# Mutating an antibody Fv against a Vibrio ArsR/SmtB transcription factor

The target is an ArsR/SmtB family transcription factor from Vibrio taketomensis.

Target sequence: MNEQQLAIQADFFKALAHPARLQIIMLLAEGEKCVCEINDALTLDMSVISRHLKQLQDVKVLSSERKGKNVFYKLEMTCVLNFIECSYTKQNPNVCTCGSC

Starting Fv, numbered sequentially along each chain: VH: QVQLVQSGGGVVQPGRSLKLSCLASGYLFELYSMNWVKQRPGRGLEWIGRISAITDTIHYNQDFKDRFTISRDKSKNTLYLQMNSLRPEDTAVYYCARLIGGALLDWGQGTLVTVSS VL: DIQMTQSPSTLSASVGDRVTITCKASENIYDTVSWYQQKPGKAPKLLIYGADTLHTGVPSRFSGSGSGTDFTLTISSLQPDDFATYYCGQQYHNPLTFGQGTKVEVK

Co-folded model of the target and the binder:
């Protein structure tokens, strides 16, 4: 992996490094959602949510599709959930996911 | 290996209460939405409701919201269904299920509740 | 609420037959349909999600198609293990709703 490829990977991890973007990822784990549903859960300004969604989409963690008058976002890179689970388990010793403890 | 192990069913008289349990293992319980589904004998599937990941917001099917309560205990990896004022039409198998990717992927084995006088 | 209507309610078939089950939504749900298989005394099992995506470990003889309001589950060559009841379900809007089921039984 050369320097340019490492920079791409670093940009990917940088896109994950925000509490709101992690919350968006976890909300989408159950299925696709429109911006309004994400907004209702996070209680953030629509412009702020749109910026977070774009940042995650730019690194291919999410995809979007227009369905009628709404745009729906879907979690494409589901392996990100595994990273979150692993980190959370290590930082919270009272939590066990059996087989990954 | 994801497992959902259910308990708490049985035979009860009308007007009584029961609390069903669903013990989860093999995944980080609080990161996923958990659901309850009812199936009357010889009938189809009916969604009762869901407790959402992270926020623990509860969404109910209107048909159940007045008598049934969904909750979970994250420290025990256990999902609950509190069923009050039970009626004969509540006789059914009750399933817990994990919602992932827009589908109910992991299901418990089911718990039979029989309400009869 | 979004009503899901399956047909047929019961289907008699022989091993090797091509089986087709349809599911119709009362409004446009795009591709937010899943298909489940259930055997007597057992919990449902997910077969297909997103209308056409096979869940891991499901035999390739199962396929799904459709979008909007009309959806189809197809079993290309029925096997003895496939005699069961099949349900479609929508996850587009709460409450989640299911079709009434299609029982596939031996002819």
């Amino acid at each position: 992996m050369n320097e340019q490829q490492l920079a791409i990977q670093a940009d990917f991890f940088k896109a994950l490094a925000h509490p709101a973007r992690l919350q968006i990822i976890m909300l989408l784990a159950e299925g696709e959602k429109c911006v309004c549903e994400i907004n209702d859960a996070l209680t953030l300004d629509m412009s702020v949510i749109s910026r977070h969604l774009k940042q995650l989409q730019d690194v291919k963690v999410l995809s979007s599709e227009r369905k009628g008058k709404n745009v729906f976002y879907k979690l494409e890179m589901t392996c990100v959930l595994n990273f979150i689970e692993c980190s959370y388990t290590k930082q919270n010793p009272n939590v066990c996911t059996c087989g990954s403890c | 290996q994801v497992q959902l192990v259910q308990s708490g069913g049985g035979v009860v008289q009308p007007g009584r209460s029961l609390k069903l349990s669903c013990l989860a293992s093999g995944y980080l319980f609080e990161l996923y939405s958990m659901n309850w589904v009812k199936q009357r004998p010889g009938r189809g599937l009916e969604w009762i409701g869901r407790i959402s990941a992270i926020t623990d917001t509860i969404h109910y099917n209107q048909d159940f919201k007045d008598r049934f309560t969904i909750s979970r205990d994250k420290s025990k990896n256990t999902l609950y269904l509190q069923m009050n004022s039970l009626r004969p039409e509540d006789t059914a198998v009750y399933y817990c299920a994990r919602l992932i990717g827009g589908a109910l992927l992991d299901w418990g084995q089911g718990t039979l509740v029989t309400v009869s006088s | 609420d979004i009503q899901m209507t399956q047909s047929p309610s019961t289907l008699s078939a022989s091993v090797g037959d091509r089986v087709t089950i349809t599911c119709k939504a009362s409004e446009n749900i795009y591709d937010t349909v899943s298909w489940y298989q259930q055997k007597p005394g057992k919990a449902p099992k997910l077969l297909i999600y997103g209308a056409d995506t096979l869940h891991t470990g499901v035999p390739s003889r199962f396929s799904g198609s459709g979008s909007g309001t009309d959806f189809t589950l197809t079993i290309s060559s029925l096997q003895p293990d496939d005699f069961a009841t099949y349900y479609c379900g929508q996850q587009y809007h709460n409450p989640l709703t299911f079709g009434q089921g299609t029982k596939v039984e031996v002819k």

All structures and outcomes here are model predictions, not experimental results.

## VH Gly26→Leu

After Gly26→Leu, the binder is predicted to hold the target more loosely than the current lead, which for now is the starting Fv. This CDR-H1 glycine makes a backbone-to-backbone hydrogen bond with target Thr97, while the mutant has no reliable pose. Glycine can adopt backbone angles that strain other residues, so leucine may disturb the loop shape behind that bond.

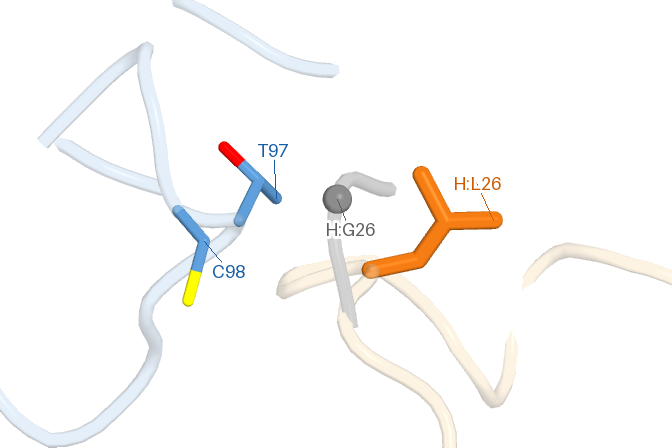
VH Gly26→Leu is overlaid on the earlier pose near target Thr97 and Cys98, with the old side chain gray, the new one orange and target residues blue. The close-ups each come from a single predicted structure, whose polar contacts are dashed; the text goes by what most predictions agree on, which may be fewer bonds.

## VL Tyr30→Gln

Predicted affinity after Tyr30→Gln stands far below that of the current lead. The CDR-L1 tyrosine rests against target Lys67 and hydrogen-bonds to the backbone of target Gly68. With glutamine, the binder cannot be placed with confidence. Glutamine can still form hydrogen bonds, so the likelier loss is the flat ring, which suits the long hydrocarbon stem of a lysine.

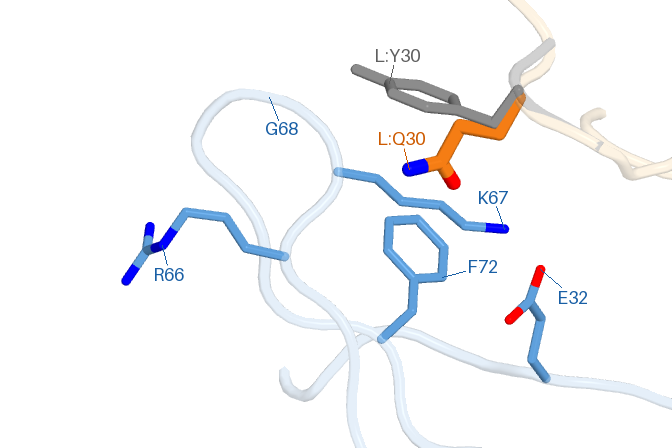
VL Tyr30→Gln is superimposed on the earlier pose near target Lys67 and Gly68.

## VH Gly101→Pro

If the binder carries Gly101→Pro, it is expected to bind less strongly. Gly101 in CDR-H3 hydrogen-bonds through its backbone to the backbone of target Ala29 and Glu30, and the mutant's pose is uncertain. Proline lacks an amide hydrogen, restricts the chain and adds bulk, any of which could upset such a close approach.

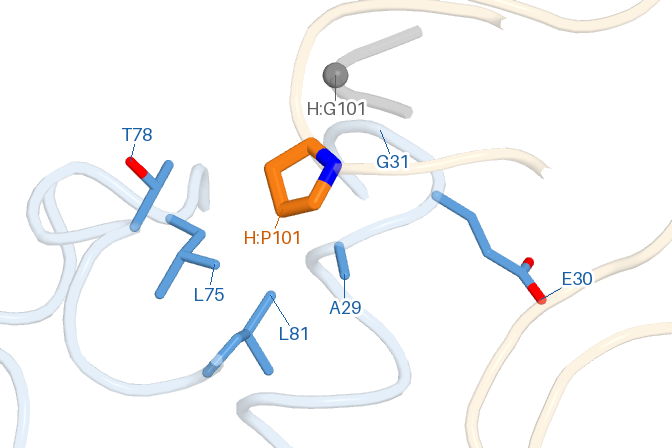
VH Gly101→Pro is shown with target Ala29, Glu30 and Gly31.

## VH Ser33→Val

After Ser33→Val, the modelled grip on the target is much looser than the current lead's. This CDR-H1 serine sits against target Glu30 and hydrogen-bonds to it. No dependable pose emerges for valine. My reading is that its branched, nonpolar side chain crowds a glutamate that needs room.

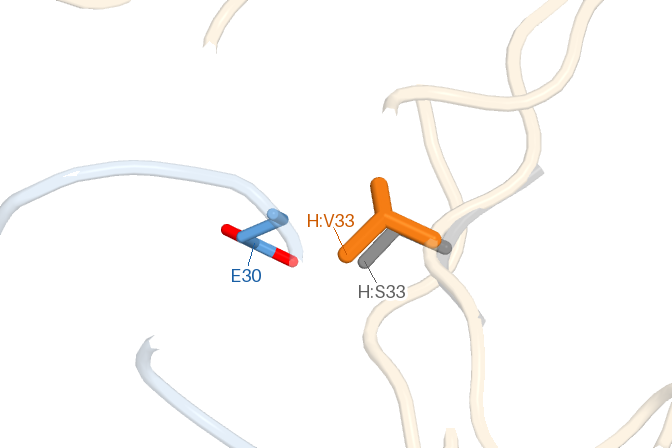
VH Ser33→Val is overlaid on the earlier pose beside target Glu30.

## VH Thr55→Trp

Computed affinity after Thr55→Trp falls below that of the current lead. Thr55 in CDR-H2 only grazes target Ala41, so there is little contact to lose, yet the mutant's placement becomes unclear. A large indole may simply not fit at this edge of the interface.

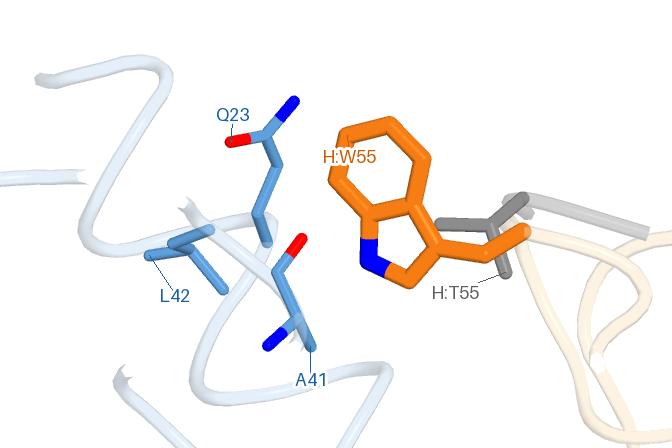
VH Thr55→Trp is shown with target Gln23, Ala41 and Leu42.

## VH Gly26→Ala

With Gly26→Ala, the binder is expected to bind less strongly. As with leucine, the backbone bond to target Thr97 gives way to an unresolved pose. Alanine adds only a methyl group, which suggests that the position needs glycine's backbone freedom or has no space for a side chain. The starting Fv remains the current lead.

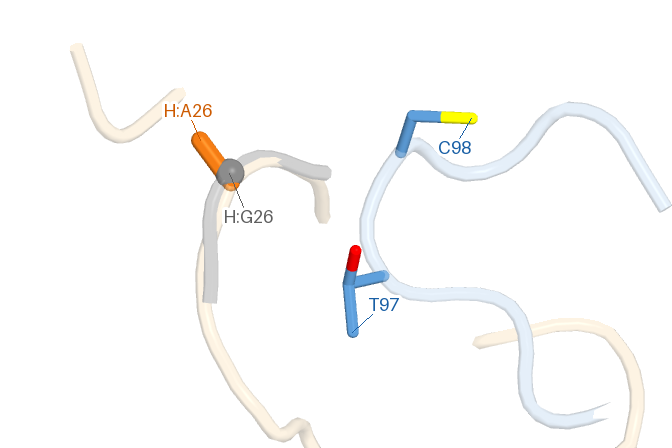
VH Gly26→Ala is shown with target Thr97 and Cys98.

## VL Tyr30→Trp

After Tyr30→Trp, the binder is predicted to hold the target more tightly than the current lead does. Tryptophan gives up tyrosine's hydrogen bond to the target Gly68 backbone, but lies against both Lys67 and Gly68. Taken with the glutamine mutant, this suggests that a broad aromatic face matters more here than the hydrogen bond. This mutant becomes the current lead.

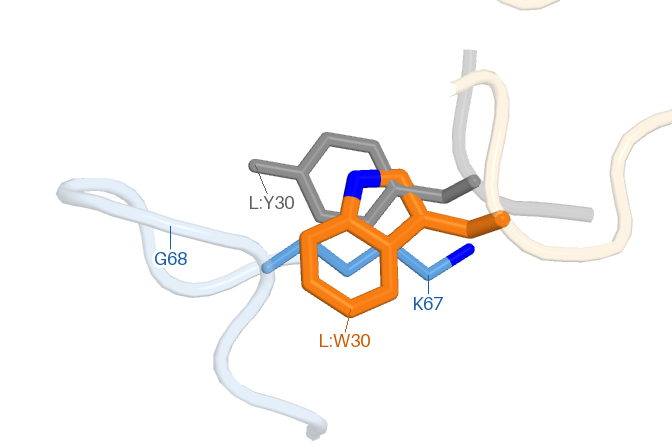
VL Tyr30→Trp is shown with target Lys67 and Gly68.

## VL Thr32→Ile

Predicted affinity after Thr32→Ile sits far below the current lead's. This CDR-L1 threonine just brushes target Glu32, and the isoleucine mutant has no trustworthy pose. So faint a contact does not explain the size of the drop. A larger, greasier group may sit badly beside the carboxylate, or it may distort the loop carrying VL Trp30.

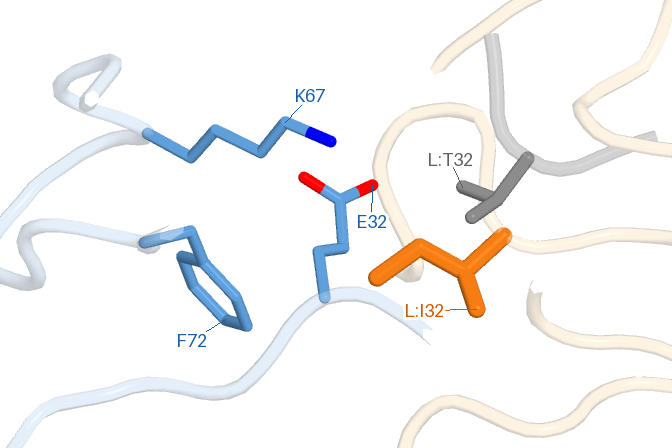
VL Thr32→Ile is shown with target Glu32, Lys67 and Phe72.

## VH Ser33→Ala

Given Ser33→Ala, the binder is expected to bind about as strongly as before. Alanine loses the hydrogen bond to target Glu30 but stays in contact with it, and VH Thr55 now settles against target Ala41. The hydroxyl therefore looks dispensable, which points to bulk as valine's problem. The current lead keeps its serine.

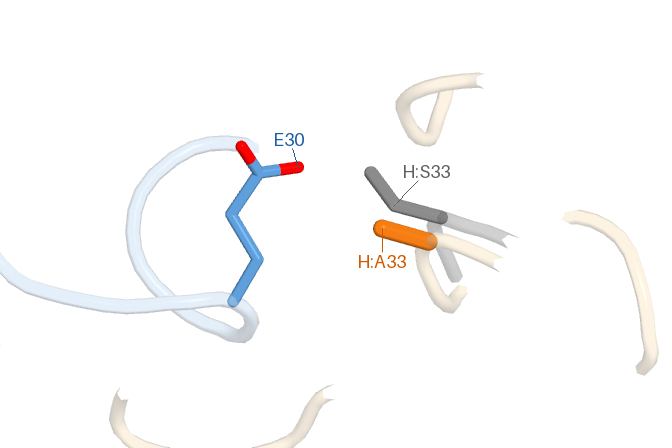
VH Ser33→Ala is shown with target Glu30.

## VH Leu31→Lys

After Leu31→Lys, the binder's predicted hold is far looser than the current lead's. This CDR-H1 leucine nestles against target Met26 and Glu85, both in helices, whereas lysine yields no convincing pose. The nearby glutamate might seem to invite a positive charge. However, the patch also includes target Leu81 and Ile84, and burying a charge among those nonpolar groups is probably costly.

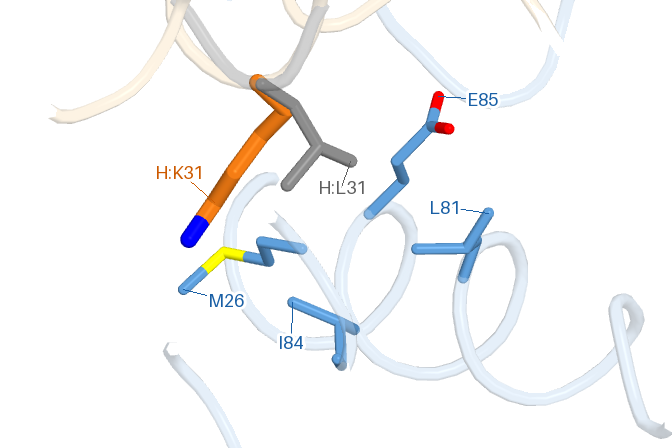
VH Leu31→Lys is laid over the earlier pose among target Met26, Leu81, Ile84 and Glu85.

## VH Gly26→Ile

Modelled affinity after Gly26→Ile stands far below that of the current lead. In this lead, Gly26 only skims target Thr97 and Gly99, yet replacing it again leaves the pose in doubt. That hints that the glycine matters for the shape of CDR-H1 as well as for direct contact. Isoleucine, branched right next to the backbone, would be especially restrictive.

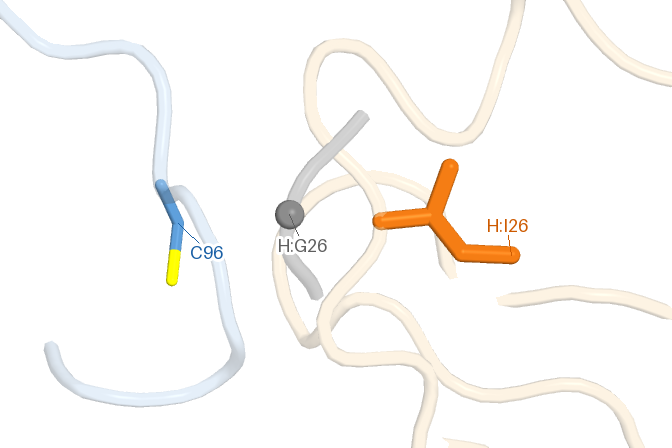
VH Gly26→Ile is shown with target Cys96.

## VH Gly101→Arg

If Gly101→Arg is introduced, the binder is expected to bind much less strongly. In the current lead, the glycine has a backbone hydrogen bond with target Ala29. The arginine mutant cannot be positioned reliably. Arginine keeps the amide hydrogen that proline lacks, so the shared problem is plausibly a side chain intruding where the backbones meet.

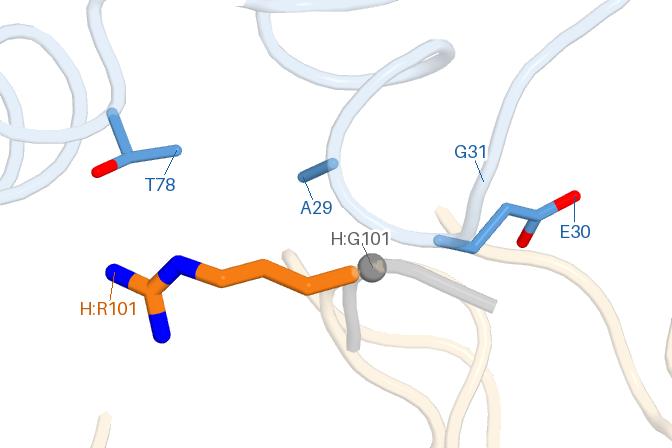
VH Gly101→Arg is shown with target Ala29, Glu30, Gly31 and Thr78.

## VH Ile54→Val

After Ile54→Val, the binder is computed to grip the target more tightly than the current lead does. Isoleucine at this CDR-H2 position touches target Met26, while the smaller valine reaches Gln23, Met26 and Leu27. Trimming a carbon may let the loop sit closer to that helix.

The contacts shift elsewhere too. VH Ser25 now lies against target Cys98 and hydrogen-bonds to its backbone, and VH Gly26 regains its bond with target Thr97. Meanwhile, VH Leu31 and Tyr32 lose their contacts with target Glu85. The gain may reflect this whole reseating. The mutant, carrying VL Trp30 and VH Val54, becomes the current lead.

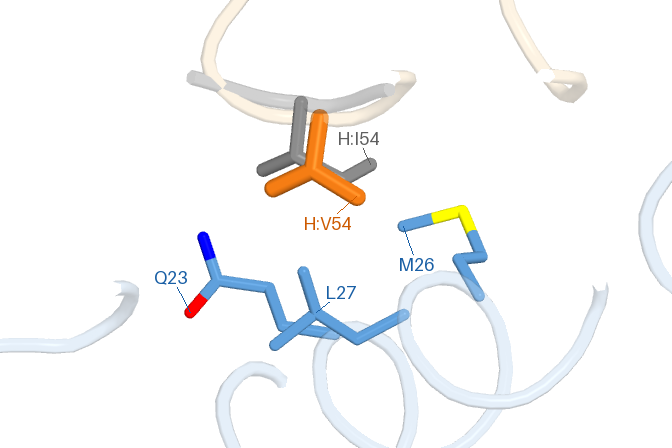
VH Ile54→Val is shown with target Gln23, Met26 and Leu27.

## VH Tyr27→Gln

Predicted affinity after Tyr27→Gln is below the current lead's. The CDR-H1 tyrosine makes only glancing contact with target Glu85 and Thr97. Glutamine leans on Glu85, as VH Leu31 now does too, but VH Ser25 and Gly26 lose their hold on target Cys98 and Thr97. The ring may brace CDR-H1 so that its neighbors can reach the target's C-terminal loop.

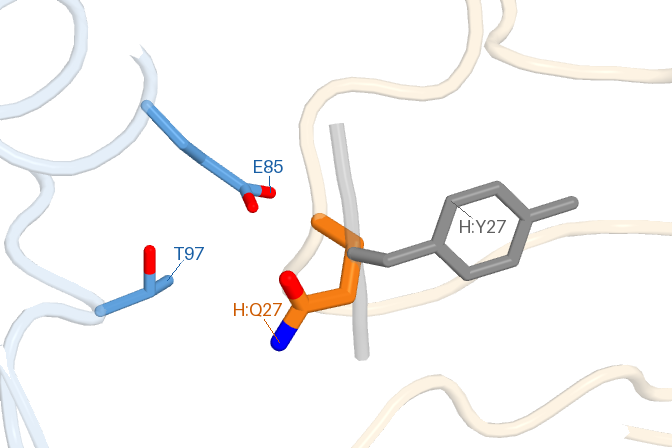
VH Tyr27→Gln is shown with target Glu85 and Thr97.

## VH Thr57→Lys

With Thr57→Lys, the binder is expected to bind just about as strongly. Neither residue makes lasting contact with the target from this CDR-H2 position, so the added charge presumably has no partner. The mutation is not carried forward.

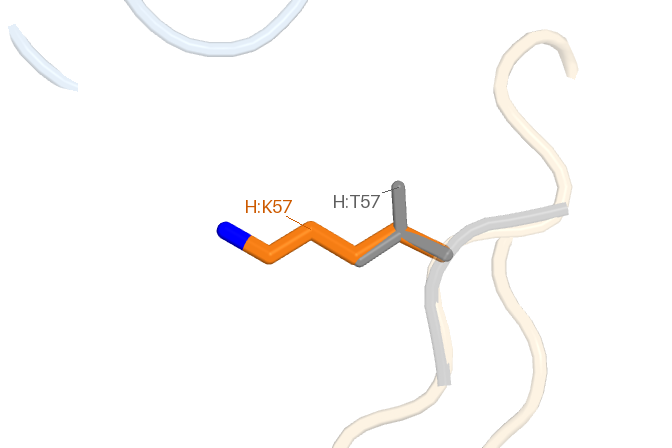
VH Thr57→Lys is shown with no target residue close enough to draw.

## VH Thr55→Asn

After Thr55→Asn, the binder is predicted to hold on more tightly than the current lead does. Threonine grazes target Ala41, and asparagine grazes both Ala41 and Gln23. Such light contacts do not really explain the gain, though a compact polar group may suit this rim in a way tryptophan does not. Asn55 joins VL Trp30 and VH Val54 in the current lead.

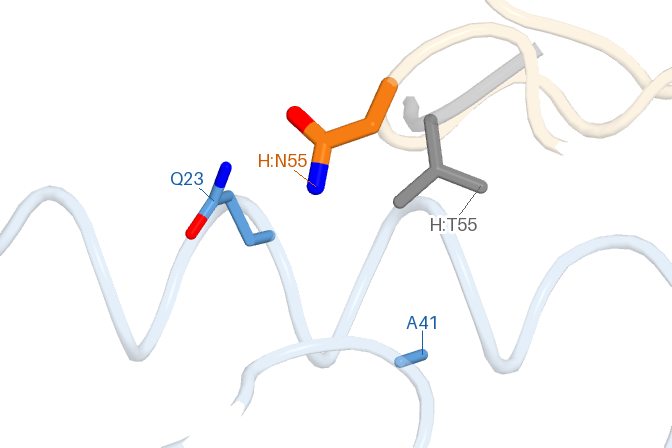
VH Thr55→Asn is shown with target Gln23 and Ala41.

## VH Gly101→Leu

Computed affinity after Gly101→Leu stands below that of the current lead. Glycine bonds to the backbone of both target Ala29 and Glu30. Leucine keeps only the Ala29 bond, while its side chain meets target Ala29, Leu75 and Thr78.

Elsewhere, VH Tyr32 recovers its hydrogen bond and packing with target Glu85, and VH Leu31 picks up target Tyr88. But Leu31 leaves target Met26 and Leu81, and VH Val54 also leaves Met26. Making room for a side chain at 101 seems to pull the binder off that hydrophobic patch.

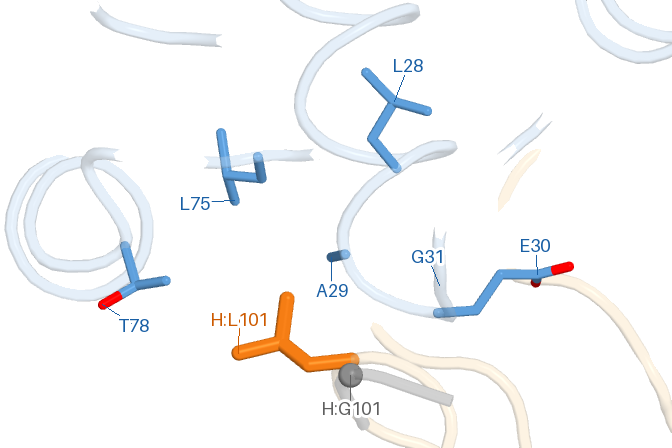
VH Gly101→Leu is shown with target Ala29, Glu30, Leu75 and Thr78.

## VH Gly102→Arg

If the binder carries Gly102→Arg, it is expected to bind far less strongly. This CDR-H3 glycine hydrogen-bonds to the backbone of target Glu30. Arginine instead forms a salt bridge with target Glu32, but lands close to the like charges of target Lys67 and Lys74. VH Gly101 also loses its bond to target Glu30, although VH Ser52 gains one. Repulsion and the broken backbone pairing probably outweigh the new bonds, and the current lead stays unchanged.

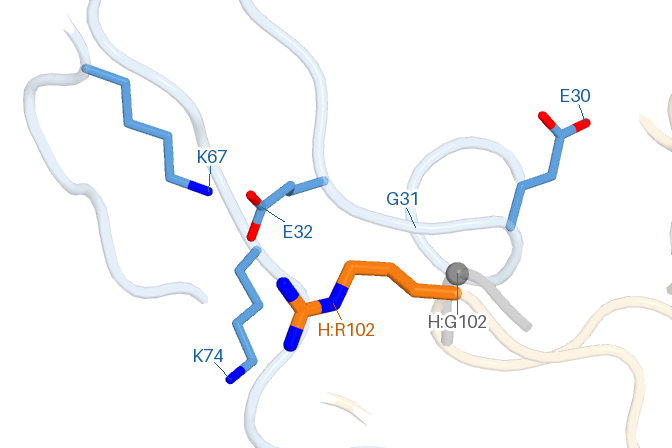
VH Gly102→Arg is shown with target Glu30, Glu32, Lys67 and Lys74.

## The final design and what the target wants

The best design overall combines VL Tyr30→Trp, VH Ile54→Val and VH Thr55→Asn. It is predicted to bind far better than the starting Fv, with moderate confidence in the modelled interface.

Final Fv: VH: QVQLVQSGGGVVQPGRSLKLSCLASGYLFELYSMNWVKQRPGRGLEWIGRISAVNDTIHYNQDFKDRFTISRDKSKNTLYLQMNSLRPEDTAVYYCARLIGGALLDWGQGTLVTVSS VL: DIQMTQSPSTLSASVGDRVTITCKASENIWDTVSWYQQKPGKAPKLLIYGADTLHTGVPSRFSGSGSGTDFTLTISSLQPDDFATYYCGQQYHNPLTFGQGTKVEVK

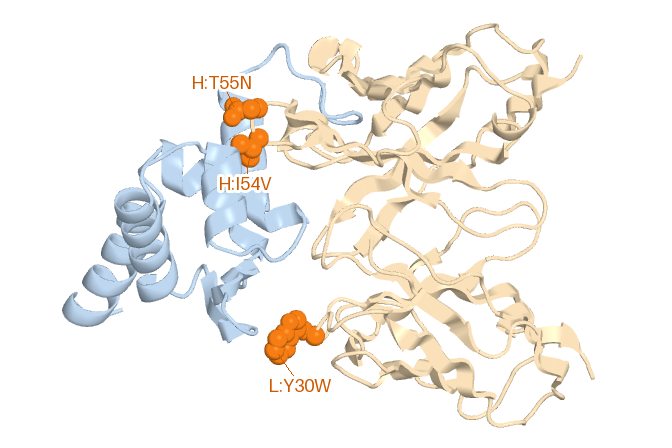
The final complex is shown with the target pale blue, the binder pale orange and the side chains that differ from the start as orange spheres.

Around target Ala29 and Glu30, the predictions favor a close approach by small residues. That means glycines at VH 101 and 102 for backbone pairing, and serine or alanine at VH 33. In the final model, VH Arg50 also forms a salt bridge with target Glu30, and VH Leu99 rests against it.

On the target's helices, they favor nonpolar side chains of modest size: VH Leu31 against Met26 and Leu81, and VH Val54 against Met26 and Leu27, with polar VH Asn55 at the rim. VH Leu28 and Glu30 engage target Tyr88, though neither is tested by mutation. Toward target Thr97 and Cys98, the preference is to keep VH Gly26 and the ring of VH Tyr27. At target Lys67 and Gly68, it is a broad aromatic such as VL Trp30, beside the salt bridge from VL Asp31 to Lys67.

The predictions argue against replacing VH glycines 26, 101 or 102, against added bulk at VH 33, VH 55 or VL 32, and against a positive charge at VH 31. A new salt bridge or extra packing is unlikely to pay if it costs the backbone bonds or the fit around target Met26.